The target is purine nucleoside phosphorylase from Clostridia.

Target sequence: MMIVSACLVGVNCKYNGGNNDNDKVKEFLKDKQYIIICPEQLGGLTTPRKPSEINQAGGKEVLIGNSKVISCENKDVTENFVKGAKESLNIAKIFNCKQALLKEGSPSCGCNLIYDGTFTGKKISGMGVTAALFNENNIEVFSEKEL

Starting minibinder sequence: FEEEFILGVHIGDELLARDPKYKDLAEALREKAAALQHARDDEDEAEIARTYAAFRVVFDEVLEKGQQ

Predicted structure:
């Protein structure tokens, strides 16, 4: 059983109310059992919502209290991201998921790259909050860019 | 695009430091820049065009106000 970022299969949960529907993802999943999540919605954030970036380092640092997730309006949404990550992990455990296919670049789901917190388009190596929590809990994470 | 994003955020932050009335403009710039960058990462041509147009409107206003 895989757990997958819902936007990758056409759910309109992206911050702007759209999706990241991806034909490579749908082809990859056609012979697999999977469930879908949006950690930002599970954390109580609306759709649509303002974009957010981790303000320094990555999701691991957010989970231990050494960094924050900040919206483009300078609002601290860290609690929502952490709650969404924990509920996503809870769902993954309920369905015994060992692999996660997550949206690259997301402050929640990024597997290898995230934005650096400056809202200037600069990316750094790192994981989103949910991706980092999954990684710490023996769930293999990879992104749509790795297919 | 990266130079325009950096320049825009810098000018927007300077405007906000001068006068809080620029808060919405500075935030809109960050929002539109993020939208455009996400569209570019997704290689979605239609979304790139739409978000670039929206970014351009806000970026040009930031430049104009920064000249004052």
């Amino acid at each position: 059983m895989m757990i997958v970022s819902a936007c990758l299969v056409g759910v309109n949960c992206k911050y702007n109310g759209g999706n990241n529907d991806n034909d490579k993802v749908k082809e990859f999943l056609k012979d697999k059992q999977y469930i879908i999540i949006c950690p930002e919605q599970l954390g109580g954030l609306t759709t649509p919502r303002k974009p957010s970036e981790i303000n320094q380092a990555g999701g691991k640092e957010v989970l231990i209290g050494n960094s924050k997730v900040i919206s483009c309006e300078n609002k601290d949404v860290t609690e929502n991201f952490v709650k969404g990550a924990k509920e996503s992990l809870n769902i993954a455990k309920i369905f015994n998921c060992k692999q996660a296919l997550l949206k690259e670049g997301s402050p929640s789901c990024g597997c290898n790259l995230i934005y650096d917190g400056t809202f200037t388009g600069k990316k750094i190596s790192g994981m989103g909050v949910t991706a980092a929590l999954f990684n710490e809990n023996n769930i293999e994470v990879f992104s749509e860019k790795e297919l | 695009f990266e130079e325009e994003f950096i320049l825009g955020v810098h000018i927007g932050d300077e405007l906000l430091a001068r006068d809080p009335k620029y808060k919405d403009l500075a935030e809109a710039l960050r929002e539109k820049a993020a939208a455009l960058q996400h569209a570019r990462d997704d290689e979605d041509e239609a979304e790139i065009a739409r978000t670039y147009a929206a970014f351009r409107v806000v970026f040009d206003e930031v430049l104009e106000k920064g000249q004052q």

Every structure and binding outcome here is predicted by computation, and none is measured.

## Candidate 1

What does E31Y do in the binder's second helix?

Prediction: Affinity is expected to decrease. E31 forms a salt bridge with target K50 and rests against P51 and C72, whereas the tyrosine variant cannot be placed reliably on the target. Losing the charge and adding a bulky ring are both plausible causes. The starting sequence remains the template, the best design so far.

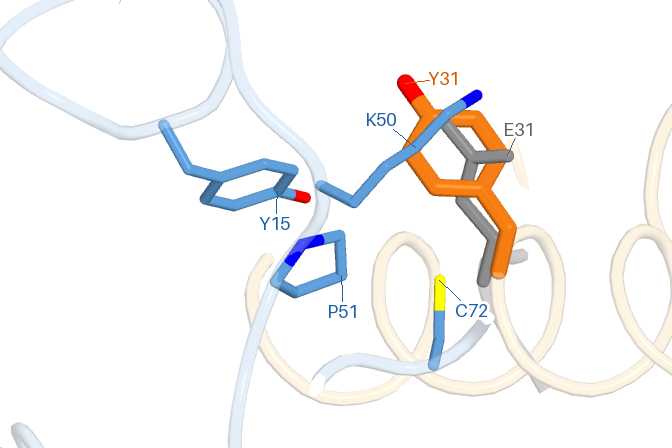
E31Y beside target Y15, K50, P51 and C72, with the old side chain gray, the new one orange and target residues blue. Each close-up shows one of several predicted models, with close polar atoms joined by dashes; the text follows the consensus of the predictions, so the two can differ.

## Candidate 2

How does the second helix respond to two tryptophans, A35W and D42W?

Prediction: The modelled interaction gets weaker. In the template, A35 grazes target Y15, and D42 forms salt bridges with target K14 and K103. The candidate has no dependable bound structure. Crowding or lost charge pairing could be responsible, but the substitutions cannot be judged separately. Neither is kept.

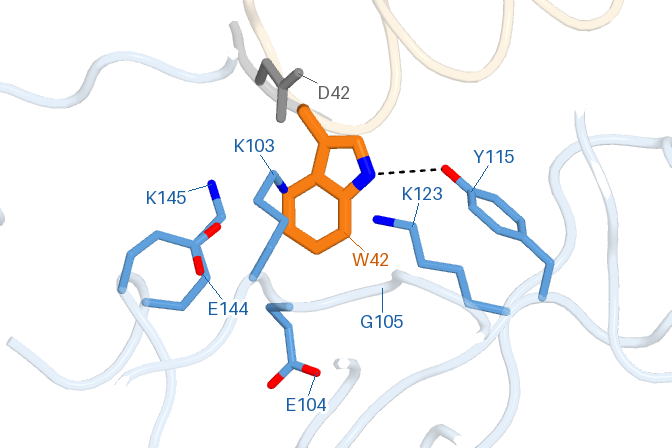
D42W among target residues including K103, Y115, E144 and K145.

## Candidate 3

What follows from combining F5W with D42N?

Prediction: Computed binding is reduced. F5, in the binder's first helix, lies against target T120, and tryptophan would need more room there. Asparagine keeps the size of D42 but lacks the charge that pairs with target K14 and K103. With no reliable placement for the candidate, either explanation is possible. The template stands.

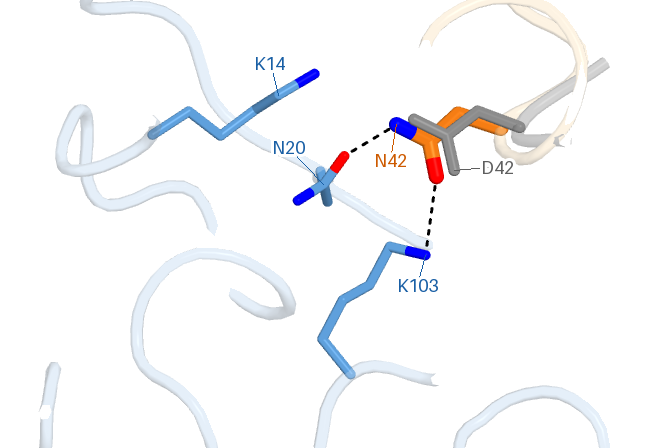
D42N near target K14, N20 and K103.

## Candidate 4

What happens when E27S removes a charge from the binder's second helix?

Prediction: The modelled interaction gets stronger. E27 sits against target E73, bringing two negative charges together. Serine still touches E73, so the benefit probably comes from relieving repulsion while preserving contact. E27S enters the template.

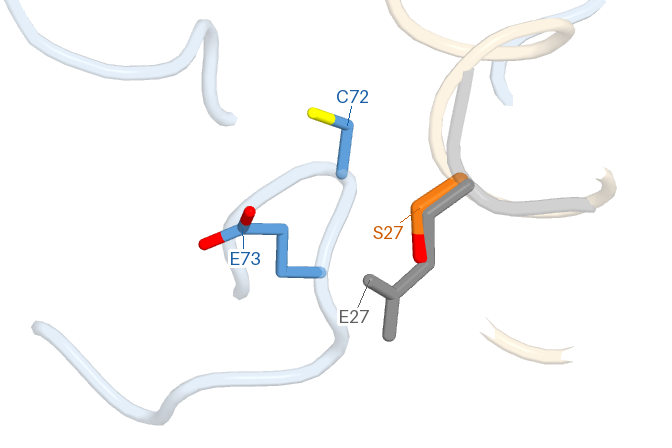
E27S next to target C72 and E73.

## Candidate 5

Does shortening a binder side chain by one carbon, Q37N, matter?

Prediction: Computed affinity increases greatly. Both amides lie against target Y115 and G121, but with asparagine the binder's backbone at this position also hydrogen-bonds to Y115. The shorter side chain may let the second helix settle where that bond can form. Q37N is carried forward.

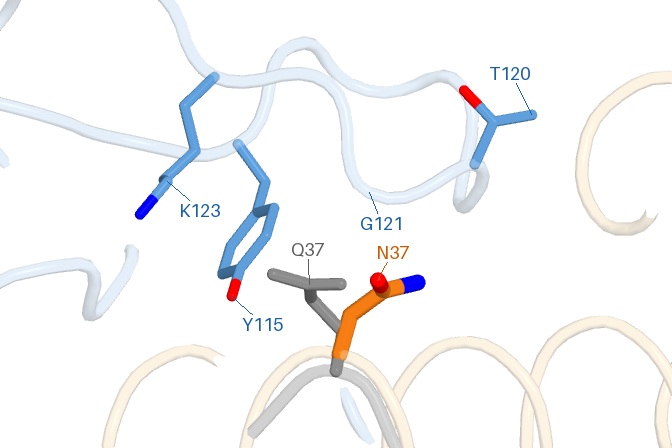
Q37N with target Y115, T120, G121 and K123.

## Candidate 6

How do R30K and D42P fare together?

Prediction: Modelled binding is sharply reduced. The template's R30 touches target C72 and F119 and hydrogen-bonds to the backbone of T118, while its D42 pairs with target K14 and K103. The candidate finds no convincing position on the target. Lysine may fail to reproduce arginine's contacts, and proline removes a charge and may distort the helix. Both substitutions are dropped.

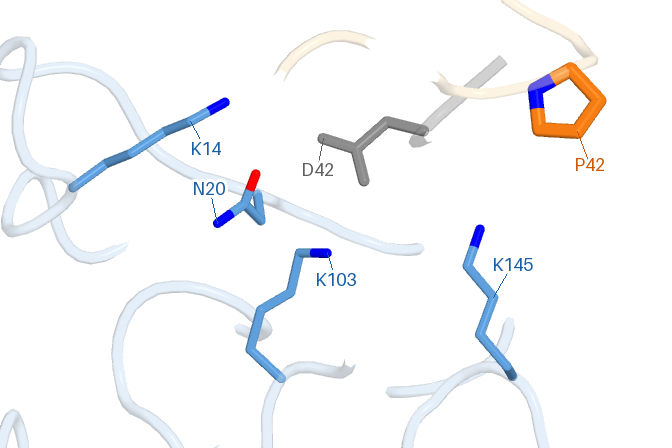
D42P laid onto the template's pose, near target K14, N20, K103 and K145.

## Candidate 7

What is the effect of F5I in the first helix with A26H in the second?

Prediction: Expected affinity increases. Isoleucine keeps phenylalanine's contact with target T120. H26 brushes target N74, where alanine had no lasting contact, and binder R30 gains a hydrogen bond to N74. That bond or a better fit at position 5 could explain the gain, so neither substitution earns sole credit. Both join the template.

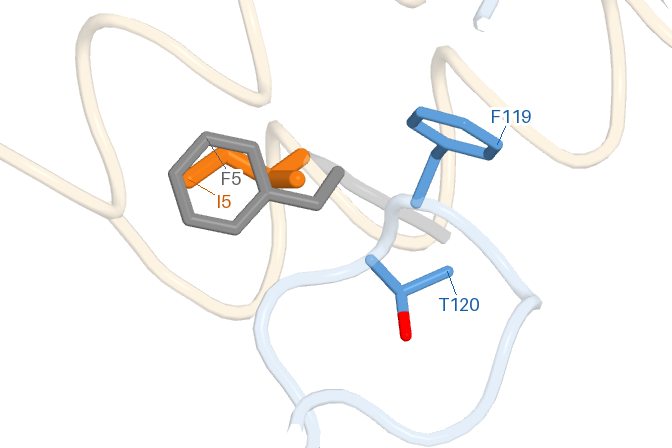
F5I beside target F119 and T120.

## Candidate 8

What does a branched hydrophobic side chain, R30I, do in the second helix?

Prediction: The modelled interaction weakens. Isoleucine still meets target C72 and F119 but cannot hydrogen-bond to N74. Binder E31 also loses contact with target P51, although binder N37 gains a hydrogen bond to the backbone of target F119. Arginine's reach and polar tip seem to matter, and R30 stays.

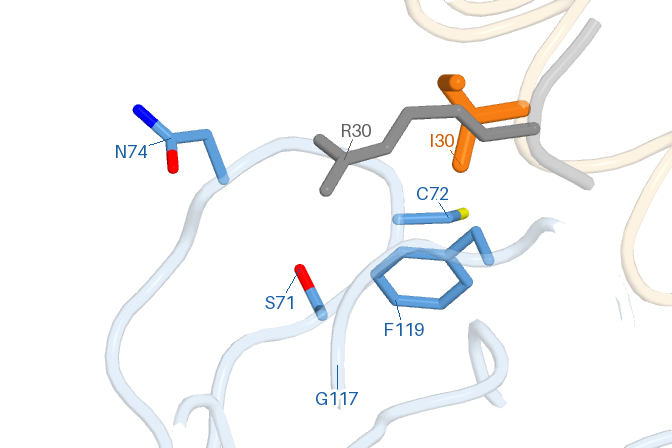
R30I among target S71, C72, N74, G117 and F119.

## Candidate 9

How does the pair L29I and H38M compare with the template?

Prediction: Computed binding is improved. Binder position 29 has no persistent target contact before or after. Methionine, like histidine, lies against target Y15 and Y115, and binder D41 gains close contact with target K123. A flexible, nonpolar side chain may fit the tyrosines better, though an indirect contribution from L29I cannot be excluded. The template takes both.

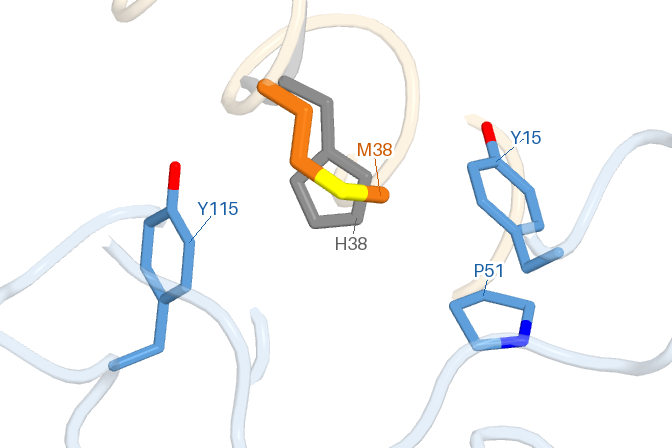
H38M with target Y15, P51 and Y115.

## Candidate 10

What comes of adding one carbon to the first helix through V9I?

Prediction: Modelled affinity is essentially unchanged. Valine touches target T120, and isoleucine reaches F119 as well. Binder I6 also meets target T120, and binder N37 hydrogen-bonds to the backbone of target F119. These extra contacts bring no evident benefit, so the template keeps V9.

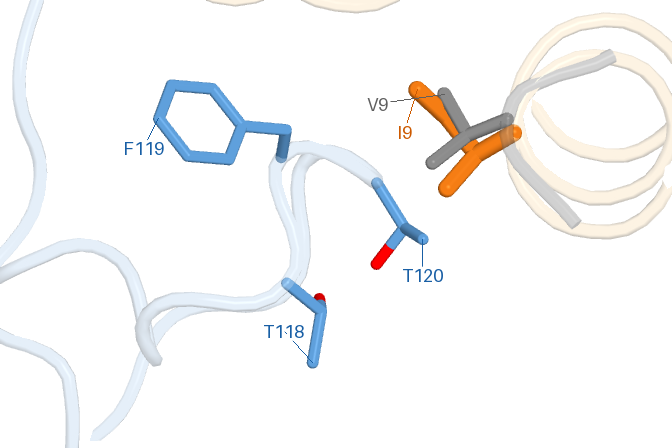
V9I near target T118, F119 and T120.

## Candidate 11

What if N37V and D41W replace two polar residues in the second helix?

Prediction: Computed affinity decreases. Valine stays against target Y115 and G121, but the backbone hydrogen bond to Y115 disappears. Tryptophan touches target E104, L113, K123 and K145, giving up aspartate's salt bridge to K123 and hydrogen bonds to Y115 and K145. Binder M38 also loses target Y115. Added bulk apparently fails to replace the polar bonds, and neither substitution is retained.

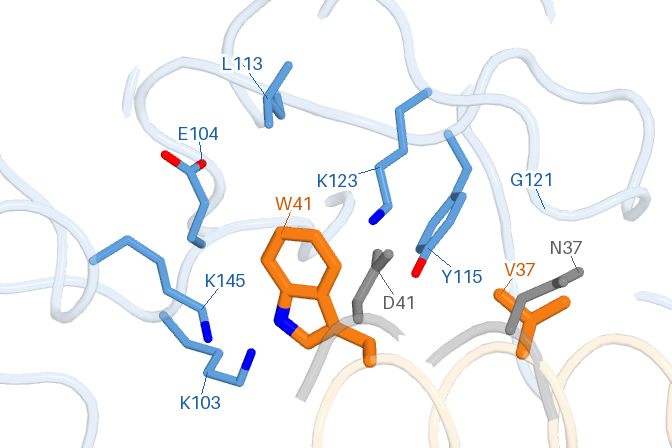
D41W and N37V with target residues including E104, L113, Y115, G121 and K123.

## Candidate 12

Where do S27A and D42E leave the design?

Prediction: The modelled interaction is about as strong as before. Alanine touches target E73 as serine does, suggesting that the hydroxyl is dispensable. Glutamate keeps the salt bridge to target K103 and adds one to K145, but remains near the negative E144. Binder M38 loses contact with target Y115, so gains and losses may cancel. The template is unaltered.

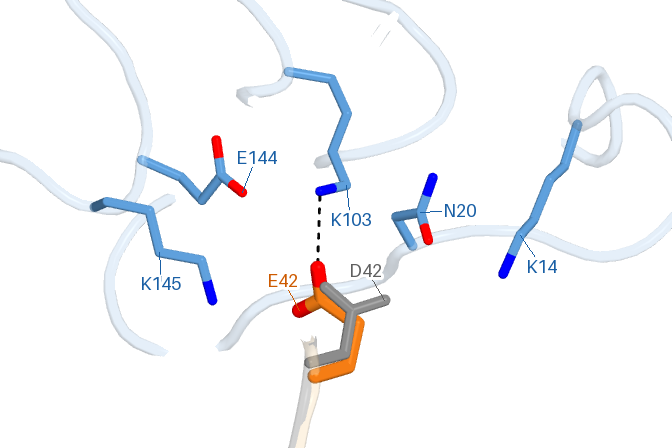
D42E amid target K14, N20, K103, E144 and K145.

## Candidate 13

What results from exchanging an acid for an amide with D41Q?

Prediction: Expected binding stays about level. Glutamine replaces the salt bridge to target K123 with a hydrogen bond, preserves the bonds to Y115 and K145, and adds one to the backbone of E104. Binder M38 slips off target Y115. Hydrogen bonding seems able to stand in for charge here, but D41 remains in the template.

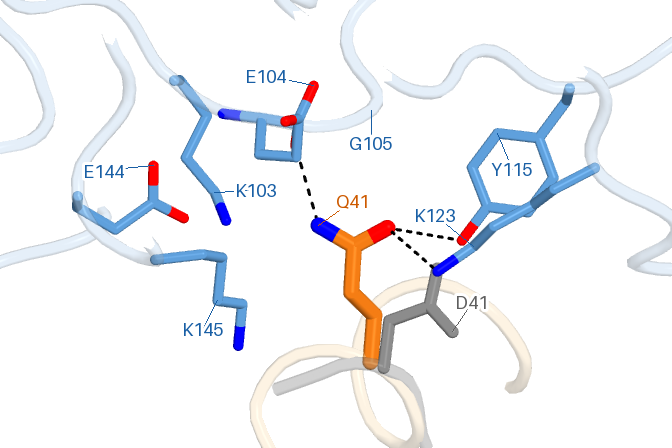
D41Q with target residues including E104, Y115, K123 and K145.

## Candidate 14

Does G66A, in the binder's third helix, make a difference?

Prediction: Computed affinity holds roughly steady. Neither residue makes sustained contact with the target, although binder V9 now reaches target F119. Alanine generally favors helices more than glycine does, but no advantage shows here, and G66A is set aside.

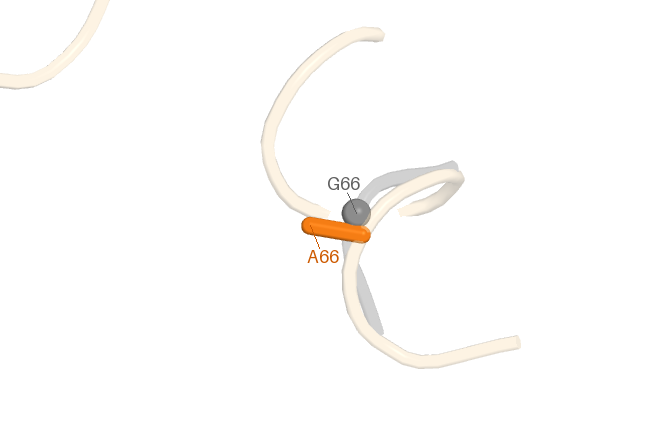
G66A, with no target residue close enough to be drawn.

## Candidate 15

How does the first helix respond to I5T?

Prediction: The modelled interaction gets much weaker. I5 rests on target T120, whereas the threonine variant has no trustworthy bound arrangement. Threonine is also branched, but smaller and more polar, which suggests that this position needs hydrophobic bulk, either to cover T120 or to support the binder's fold. I5 stays.

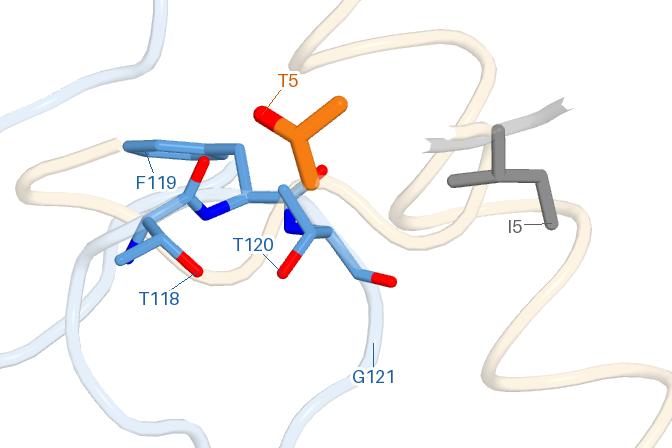
I5T laid onto the template's pose, beside target T118, F119, T120 and G121.

## Candidate 16

What does R30V do in the second helix?

Prediction: Computed binding is reduced. Valine preserves contact with target C72 and F119 but loses the hydrogen bond to N74, and binder D41 loses its bond to target Y115. New contacts from binder E31, N37 and M38 to target K50, F119 and P51, respectively, apparently do not compensate. The template keeps arginine.

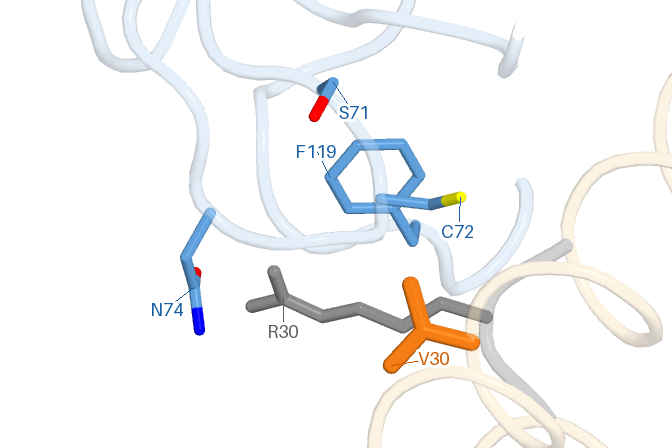
R30V near target S71, C72, N74 and F119.

## Candidate 17

How does R30I fare now that the template carries I29 and M38?

Prediction: Modelled affinity decreases again. Isoleucine touches target C72 and F119 without bonding to N74, and target Y115 loses its packing with binder N37 and its hydrogen bond with binder D41. Binder I6, E31 and A34 gain contacts, but the missing N74 bond recurs in both backgrounds and is a likely cause. R30I is discarded.

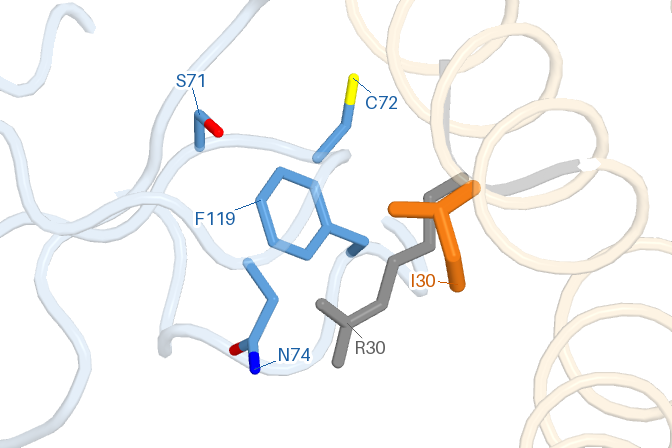
R30I beside target S71, C72, N74 and F119.

## Candidate 18

What happens when G66E adds a charge to the third helix?

Prediction: Expected binding is effectively unchanged. Glutamate, like glycine, makes no regular contact with the target, so its charge is probably too distant to matter. The template retains G66.

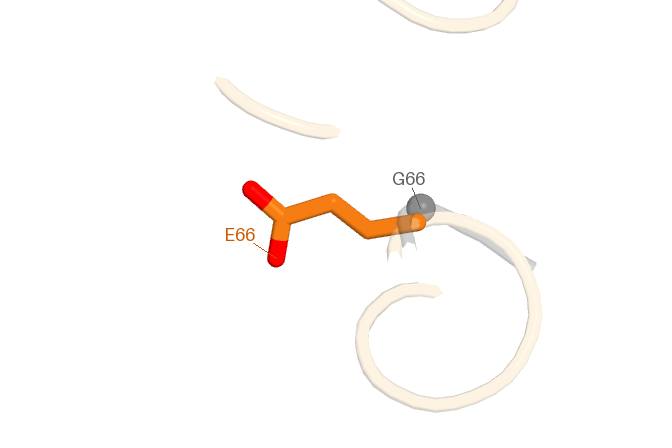
G66E, with no target residue within drawing distance.

## Candidate 19

What is the combined effect of R30T and A35V?

Prediction: Computed affinity decreases steeply. Threonine meets target C72 and F119 but loses the bond to N74, while valine presses on target Y15, which alanine only skims. Binder N37 loses both its backbone hydrogen bond and its packing with target Y115, and contacts shift around binder E31, A34 and M38. The larger residue at 35 may displace the helix, though neither substitution is tested alone. Neither is adopted.

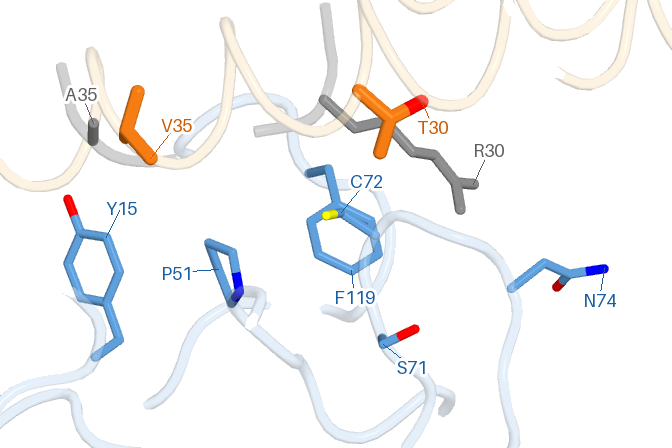
R30T and A35V with target Y15, P51, S71, C72, N74 and F119.

## What the target favors

The best design overall is candidate 9, which carries F5I, A26H, E27S, L29I, Q37N and H38M. Its predicted binding is greatly improved over the start, and its interface is modelled with confidence.

Final sequence: FEEEIILGVHIGDELLARDPKYKDLHSAIREKAAALNMARDDEDEAEIARTYAAFRVVFDEVLEKGQQ

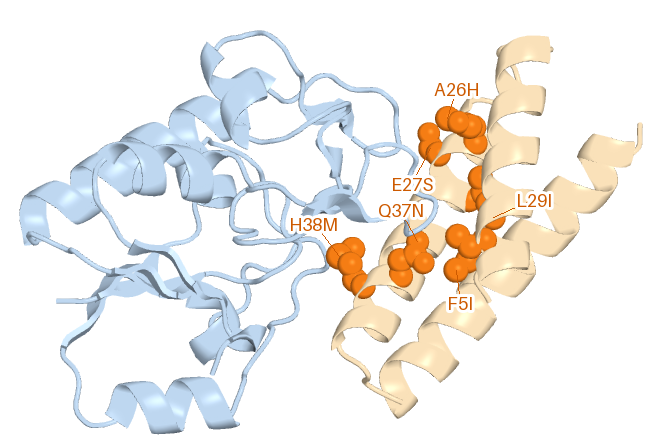
The whole final complex, with the target pale blue, the binder pale orange and side chains that differ from the start as orange spheres.

The predictions favor a binder whose second helix carries most of the interface. They prefer a small, neutral residue at 27 beside target E73, arginine at 30 to lie along target C72 and F119 and bond to N74, and glutamate at 31 to pair with target K50. Binder A34 sits against target P51. Asparagine at 37, with its backbone bonded to target Y115, gives the clearest gain from a single substitution.

Further along, methionine at 38 appears to suit target Y15 and Y115, though it is tested only alongside L29I. Position 41 accepts aspartate or glutamine, both bonding to target Y115 and K123, and position 42 appears to accept either acid near target K103. On the first helix, the predictions favor hydrophobic residues against target T120: isoleucine at 5, and valine or isoleucine at 9.

The models argue against an acid at 27, threonine at 5, short branched residues at 30 and tyrosine at 31. Combinations that remove the acid at 42 or the polar residues at 37 and 41 also lower predicted affinity, while the substitutions at the distant position 66 offer no evident gain.